# A two-helix minibinder against a dinitrogenase iron-molybdenum cofactor biosynthesis protein

Target, from Clostridium carboxidivorans (possibly one domain of the protein): MLLAYSKYILYIKECLNIEFFMKLQFEFGGEFMNYKVAFVSNDGKNVNENFETSRKLFIFEIKENIAEYLETRESDLCFEERGHNEKHMKTLLNLISDCKAIFVKNIGYMALVFLKFNGIKAFETDYSISDVIEGILSSSFEI

Starting binder, 64 residues: MKKYNLDNTESFTYEDFYKLLDEIKDDIDEKVKNGEDSEELKELLELWDELLDKFAEFFKKQLQ

Predicted complex (target, then binder):
Amino acid sequence: MLLAYSKYILYIKECLNIEFFMKLQFEFGGEFMNYKVAFVSNDGKNVNENFETSRKLFIFEIKENIAEYLETRESDLCFEERGHNEKHMKTLLNLISDCKAIFVKNIGYMALVFLKFNGIKAFETDYSISDVIEGILSSSFEI
Amino acid sequence: MKKYNLDNTESFTYEDFYKLLDEIKDDIDEKVKNGEDSEELKELLELWDELLDKFAEFFKKQLQ
């Protein structure tokens, strides 16, 4: 098993990493030293949940070459309310309002619109959290 | 390279936006699956973001 397995992480880098990194640097005038990212997961290891039905959000802080787990945030809405309703959407947006990006398995177009209104960039992936973080940190050093 | 045209989105309905978003997403997903890192993929991602901006503005107008 070669580091060529990071090729699949690399497609995130090539499709989104450079623009993601450059966009964050540009938006904050290059003084941004750290930011938060969210991962939608049911096991804390893989990005494996849809945004609109998610319950658990794993929050990491990214500093130049270091990523640190901060906390797990949870929706307090009941299961039946976590569907596609506007109430759950507002709860999720509020839970990640301090994040610059979120990683999900799937996301609908209306959720993408709401995230864009709140300045949050969304990425669809089926990679592990650690693989995505490795991709994020690697792109920061290539510039 | 102009594969998709966004100039006429002023007359789009919700269905029009969803359909075009789906078409572009399918094209992107195919290129990613094939391991492409082409200029075409970069242009599609930029186009996707532009279309999403237009859709967001459309939605904002509906809210008043």

The site centred on a target helix displaying Tyr109, Met110, Leu112, Val113, Phe114, Lys116 and Phe117, a mostly hydrophobic surface. The binder's first helix met Tyr109, while its second ran along the rest. Binder Asp49 and Asp53 formed salt bridges with target Lys116, and binder Lys25 formed one with target Glu124.

All structures and changes in binding were predicted computationally, and none was confirmed by measurement. Each round mutated the working design, the best binder so far, and was judged against it.

## The central site and its margins

Round 1 changed Asp22 to Trp and Ala56 to Glu. Asp22 had hydrogen-bonded to target Tyr109, and Ala56 had rested against target Phe117. The variant was predicted to bind far worse and had no reliable pose. Losing the aspartate's hydrogen bonding or placing a charge beside an aromatic face could each have been responsible.

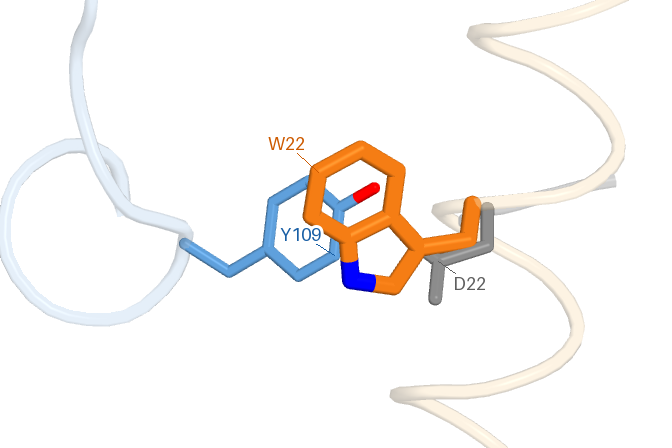
Asp22 to Trp near target Tyr109, overlaid on the earlier pose, with the old side chain gray, the new one orange and target residues blue. Here and below, any dashes link polar atoms that lie close in one sampled model; the text goes by what most predictions agree on, which may be fewer bonds.

Round 2 changed Leu45, which had no steady target contact, to Lys. Predicted affinity stayed about the same. The pose shifted and the lysine formed a salt bridge with target Glu14, but an exposed ion pair may only repay the cost of shedding water. The mutation was not kept.

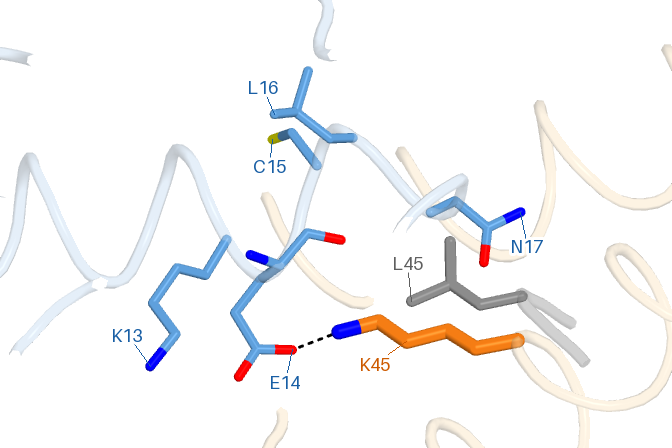
Leu45 to Lys beside target residues Lys13 to Asn17.

Round 3 combined Leu21 to Met, Leu45 to Met and Phe55 to Tyr. Leu21 had touched target Tyr109, and Phe55 had lain against target Met110 and Val113. The set was expected to reduce affinity greatly, and the binder could not be placed with confidence. A buried hydroxyl at position 55 was one possible cause.

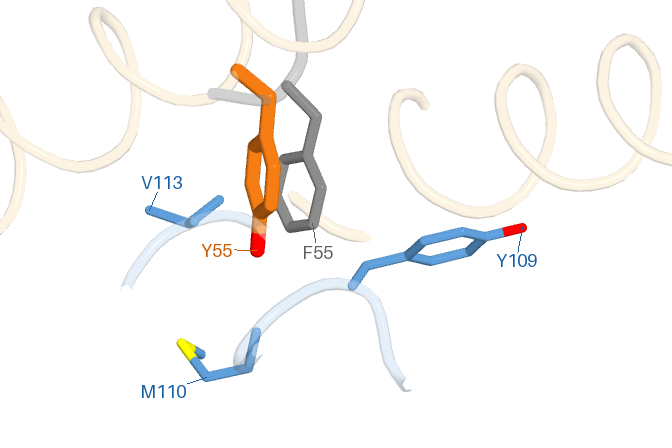
Phe55 to Tyr with target Tyr109, Met110 and Val113.

In round 4, Tyr18 went to Asp, Asp37 to Pro and Lys42 to Ile. Only Tyr18 had a steady partner, target Tyr109. Much worse binding was predicted, with no dependable complex. Exchanging a ring for a short acid probably removed useful packing, though the proline might also have disturbed the binder's loop.

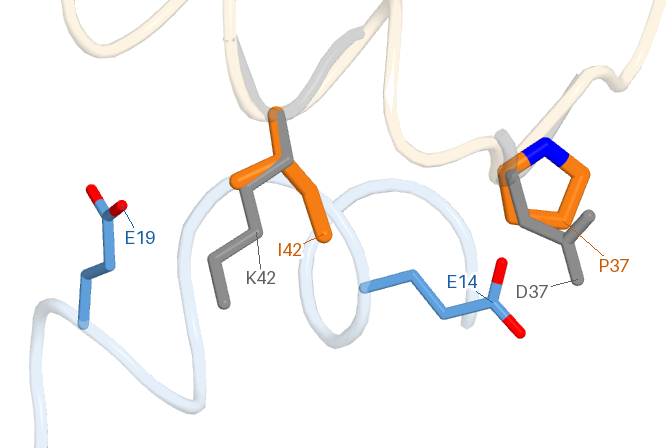
Asp37 to Pro and Lys42 to Ile, overlaid on the earlier pose with target Glu14 and Glu19.

Round 5 paired Val32 to Thr with Leu52 to Gln. Val32 had contacted target Tyr11, and Leu52 had sat against target Leu112 and Lys116. This variant was predicted to bind worse, and its placement was uncertain. Both mutations put polar groups into nonpolar contacts, so either could have contributed.

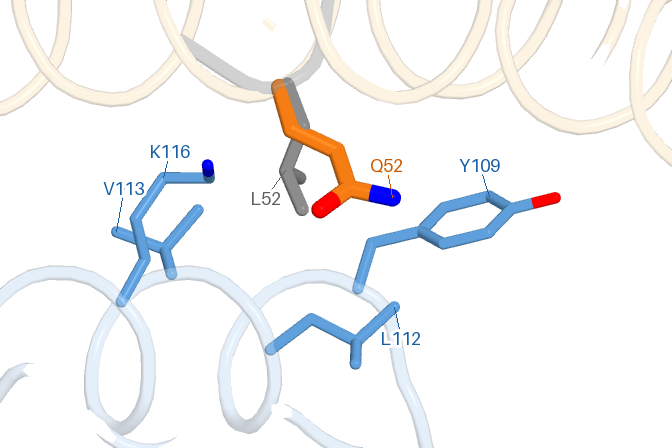
Leu52 to Gln, overlaid on the earlier pose with target Leu112, Val113 and Lys116.

## From Tyr109 to Phe117

Round 6 changed Tyr18 to Arg, Phe55 to Arg and Ala56 to Tyr, at contacts with target Tyr109, Met110, Val113 and Phe117. A large loss of affinity was expected, and no convincing pose emerged. Charges on a hydrophobic surface and a ring in an alanine's space were both plausible liabilities.

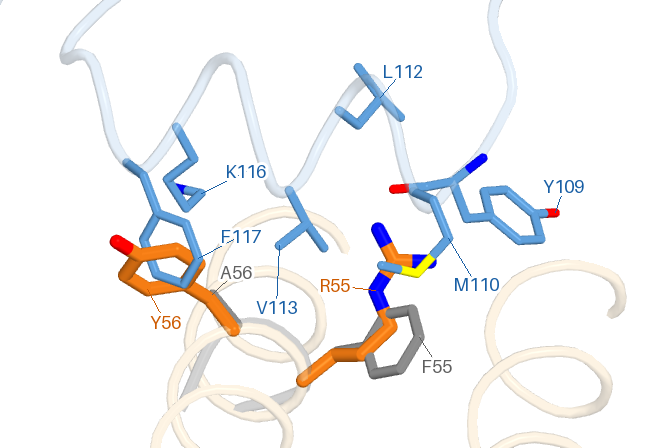
Phe55 to Arg and Ala56 to Tyr, overlaid on the earlier pose with target Met110, Val113 and Phe117.

Round 7 brought together Leu21 to Phe, Asp49 to Thr and Leu52 to Lys. Leu21 had met target Tyr109, Asp49 had paired with target Lys116, and Leu52 had touched that lysine and Leu112. The combination was predicted to bind far worse and lacked a trustworthy pose. Removing an acid while adding a base may have made the approach to Lys116 repulsive.

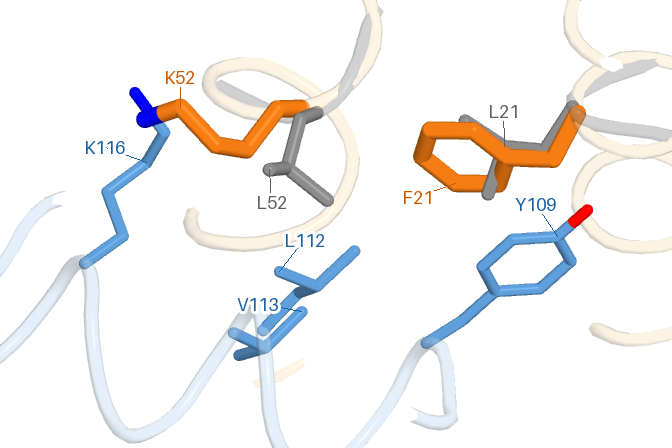
Leu52 to Lys and Leu21 to Phe, overlaid on the earlier pose with target Tyr109, Leu112 and Lys116.

Round 8 tested Tyr18 to Gln alone, at its contact with target Tyr109. It was expected to reduce affinity sharply and left the binding mode unresolved. Together with the Asp and Arg variants, this suggested that position 18 needed a broad ring surface that these polar side chains could not supply.

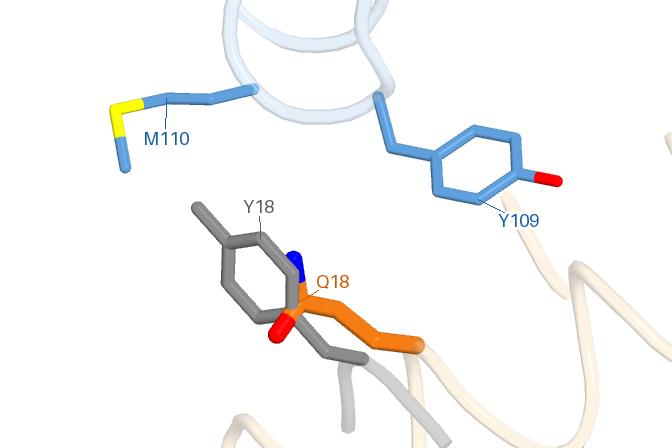
Tyr18 to Gln with target Tyr109 and Met110.

Round 9 changed Phe55 to Leu and Phe59 to Tyr. Both rings had touched target Met110 and Val113, and Phe59 had also reached Phe114 and Phe117. The pair was predicted to bind far better and became the working design. In a shifted pose, Leu55 kept the same partners, Tyr59 kept all but Val113, and binder Leu41 gained contact with target Tyr11. A smaller hydrophobe beside a retained ring may have let the helix seat better, but neither mutation was tested separately.

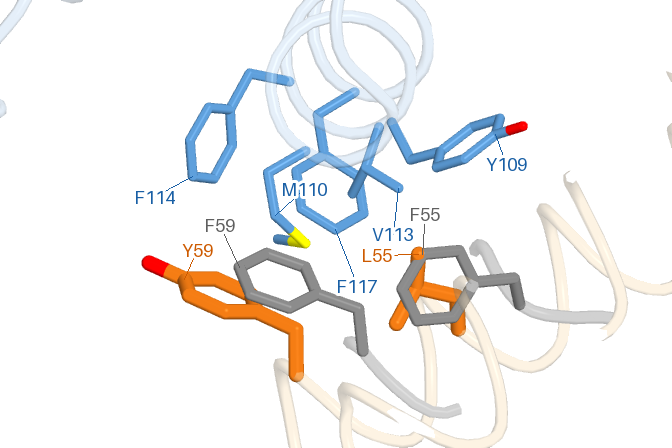
Phe59 to Tyr and Phe55 to Leu with target Met110, Val113, Phe114 and Phe117.

Round 10 returned to Leu21 to Phe, now alone, at the contact with target Tyr109. No clear change in affinity was predicted. The pose shifted, with Phe21 still on Tyr109 and binder Leu55 joining it, while the salt bridge from binder Asp49 to target Lys116 was lost. Gain and loss may have cancelled, and Leu21 stayed.

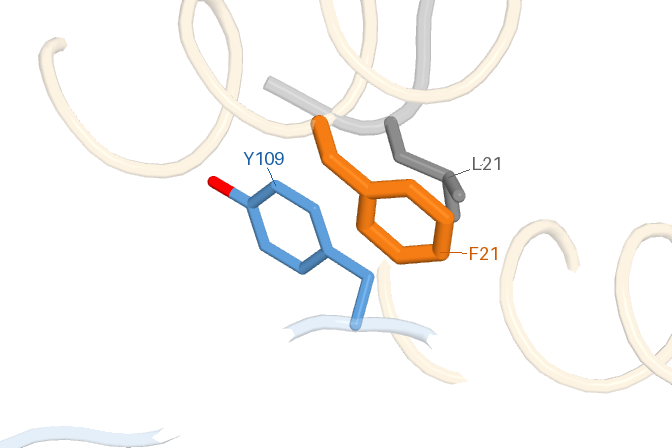
Leu21 to Phe beside target Tyr109.

Round 11 replaced Leu52, lodged against target Leu112 and Lys116, with Tyr. The prediction was for much worse binding, without a credible pose. Since variants carrying Gln and Lys had also fared poorly, the position appeared to suit a moderately sized, wholly nonpolar side chain.

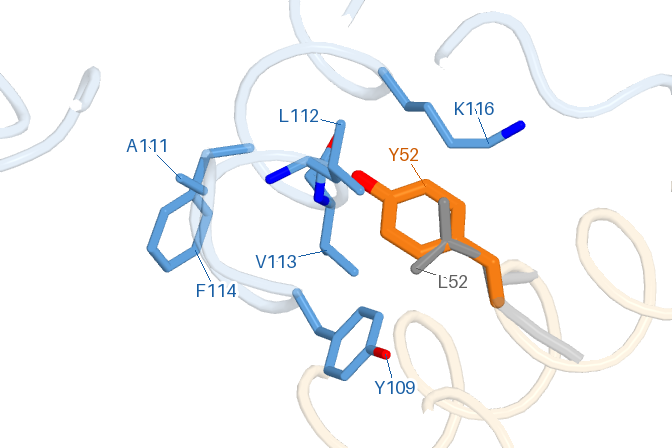
Leu52 to Tyr, overlaid on the earlier pose with target Leu112, Val113 and Lys116.

## The Tyr11 flank and Tyr109

Round 12 changed Leu41, which lay against target Tyr11, to Asp. This was expected to reduce affinity severely, and no pose was well supported. The acid may have spoiled nonpolar packing, either against the target or within the binder.

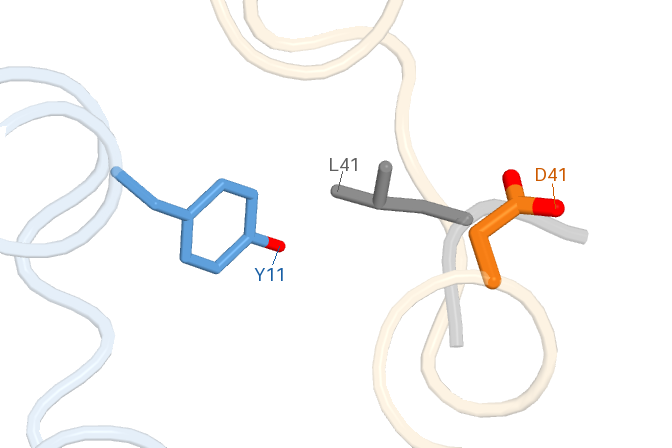
Leu41 to Asp, overlaid on the earlier pose with target Tyr11.

In round 13, Val32 became Gln and Trp48 became Ile. The valine had touched target Tyr11, and the tryptophan had spanned target Tyr109 and Leu112. The variant was predicted to bind far worse, with its position left unclear. Added polarity at 32 and the loss of the ring at 48 could not be told apart as causes.

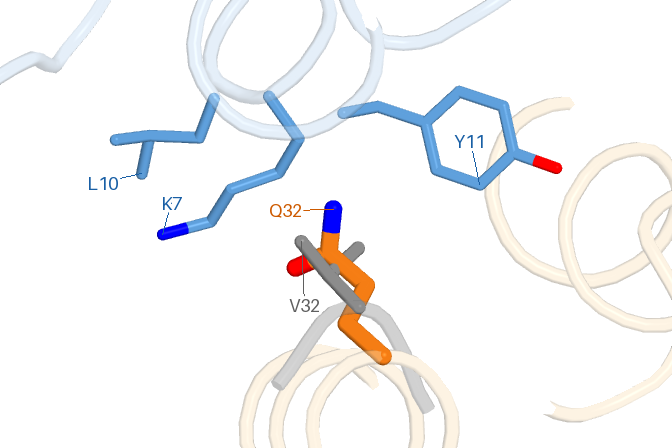
Val32 to Gln, overlaid on the earlier pose with target Lys7, Leu10 and Tyr11.

Round 14 enlarged Leu21, beside target Tyr109, to Trp. Predicted affinity fell steeply, and no reliable arrangement was found. With Phe tolerated here, the larger indole probably exceeded the available space.

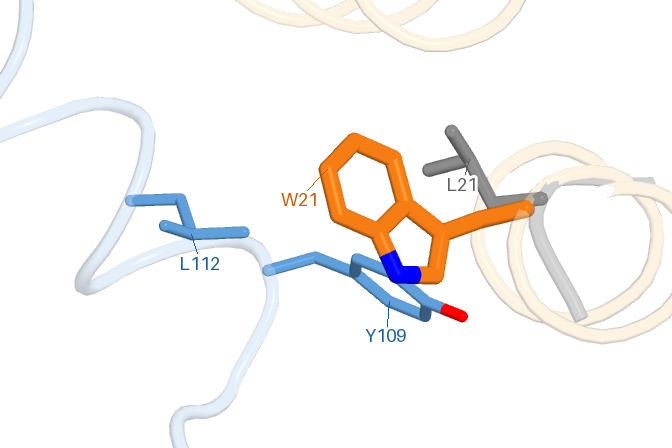
Leu21 to Trp, overlaid on the earlier pose with target Tyr109 and Leu112.

Round 15 changed Glu36 to Lys and Leu41 to Phe. Both had contacted target Tyr11, Glu36 through a backbone hydrogen bond. The variant was predicted to bind about equally well and was not adopted. After a shift in pose, Lys36 had no steady partner and Phe41 only grazed target Tyr8. These Tyr11 contacts thus seemed dispensable, suggesting that Asp41 had suffered from its charge or its effect on the fold.

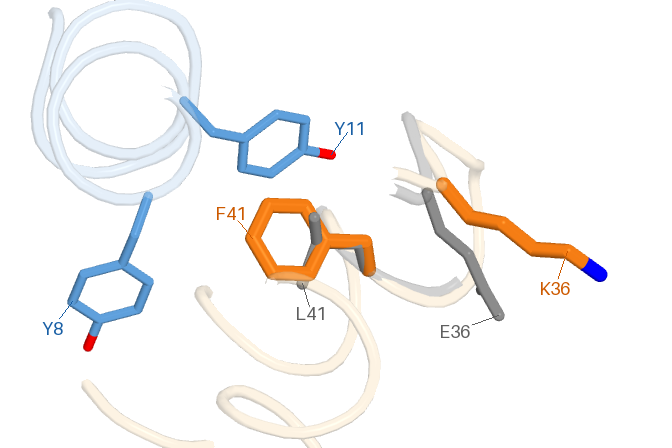
Leu41 to Phe and Glu36 to Lys with target Tyr8 and Tyr11, the old binder overlaid on the new pose.

## Along the binder's second helix

Round 16 changed Trp48, against target Tyr109 and Leu112, to Phe. The mutation was expected to enhance affinity and entered the working design. Phe48 held the same partners in a shifted pose, so the smaller ring may have preserved aromatic packing while fitting more easily.

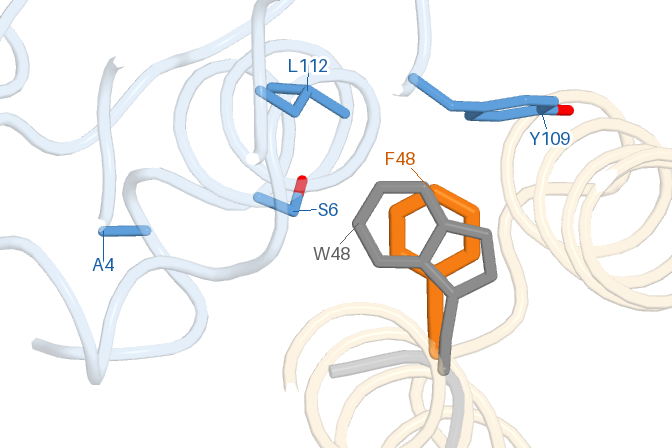
Trp48 to Phe with target Tyr109 and Leu112.

Round 17 changed Ala56, then touching target Val113 and Phe117, to Val. Binding was predicted to be far worse. The pose moved and Val56 lost Phe117, although binder Tyr14 reached target Met110 and binder Tyr59 regained Val113. As the variants with Glu and Tyr here had also done poorly, the likely limit was space between closely apposed helices.

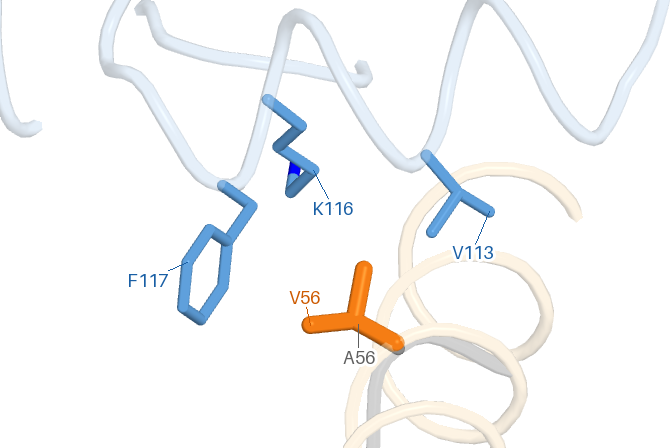
Ala56 to Val with target Val113, Lys116 and Phe117, the old binder overlaid on the new pose.

Round 18 combined Ser38 to Ile, Leu41 to Ile and Leu45 to Glu, none of which had a steady target contact at that stage. The variant was predicted to bind better and became the working design. In the shifted pose, Ile38 rested on target Glu19 and Met22, Ile41 brushed Glu19, and binder Val32 also met it. Glu45 lay against Glu19 despite their like charges, which offered no obvious explanation for a gain. The added nonpolar contact may have helped, but no mutation was isolated.

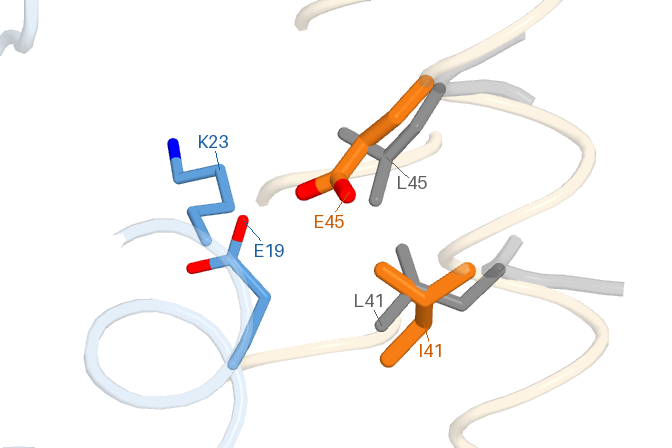
Leu45 to Glu and Leu41 to Ile with target Glu19 and Lys23, the old binder overlaid on the new pose.

Round 19 changed Tyr59, which covered target Met110, Phe114 and Phe117, to Arg. A large reduction in affinity was expected. Arg59 lost Phe117, and contacts from binder Tyr18 to target Met110, Leu52 to Lys116 and Ala56 to Val113 also disappeared. Binder Asp49 gained a backbone hydrogen bond to target Lys116, evidently too little compensation. A flexible, charged chain probably could not replace a ring on this hydrophobic patch.

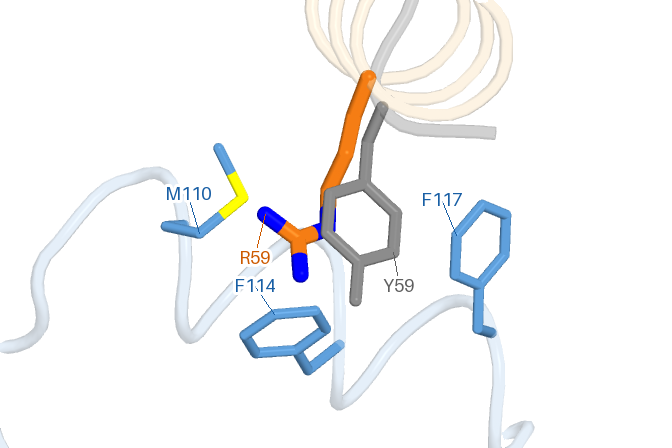
Tyr59 to Arg with target Met110, Phe114 and Phe117.

## What the target wants from a binder

The best design, from round 18, carried Ile38, Ile41, Glu45, Phe48, Leu55 and Tyr59. It had a confidently modelled interface and was predicted to bind far better than the starting binder.

Final binder: MKKYNLDNTESFTYEDFYKLLDEIKDDIDEKVKNGEDIEEIKELEELFDELLDKLAEFYKKQLQ

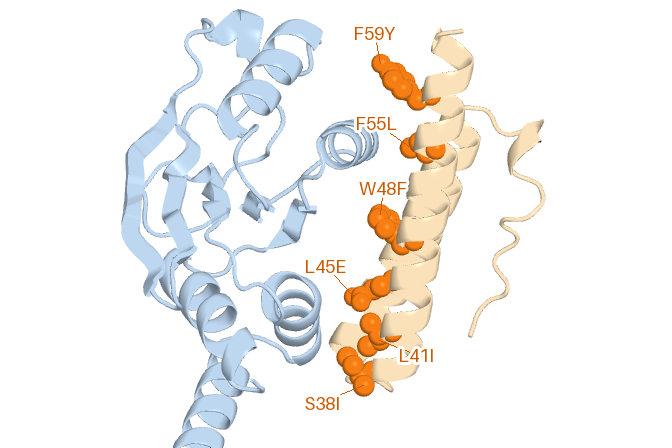
The final complex, with the target pale blue, the binder pale orange and side chains that differ from the start as orange spheres.

The predictions favored closely sized hydrophobic side chains along the target helix from Tyr109 to Phe117. Around target Tyr109, they favored binder Tyr18, Leu or Phe at 21, and Phe over Trp at 48. Further along, they favored binder Leu52, a small Ala56, and Leu55 paired with an aromatic Tyr59 over target Met110, Phe114 and Phe117.

At the margins, binder Asp22 kept its hydrogen bonding to target Tyr109, and binder Lys25 and Asp53 kept their salt bridges to target Glu124 and Lys116, though none was tested alone. Nonpolar contact near target Glu19 and Met22 accompanied a predicted gain, whereas an added peripheral salt bridge did not.

The predictions argued against Gln at 18, Asp at 41, Arg at 59 and, more generally, new charges in the hydrophobic centre. They also disfavored extra bulk, as with Trp at 21, Tyr at 52 or even Val at 56.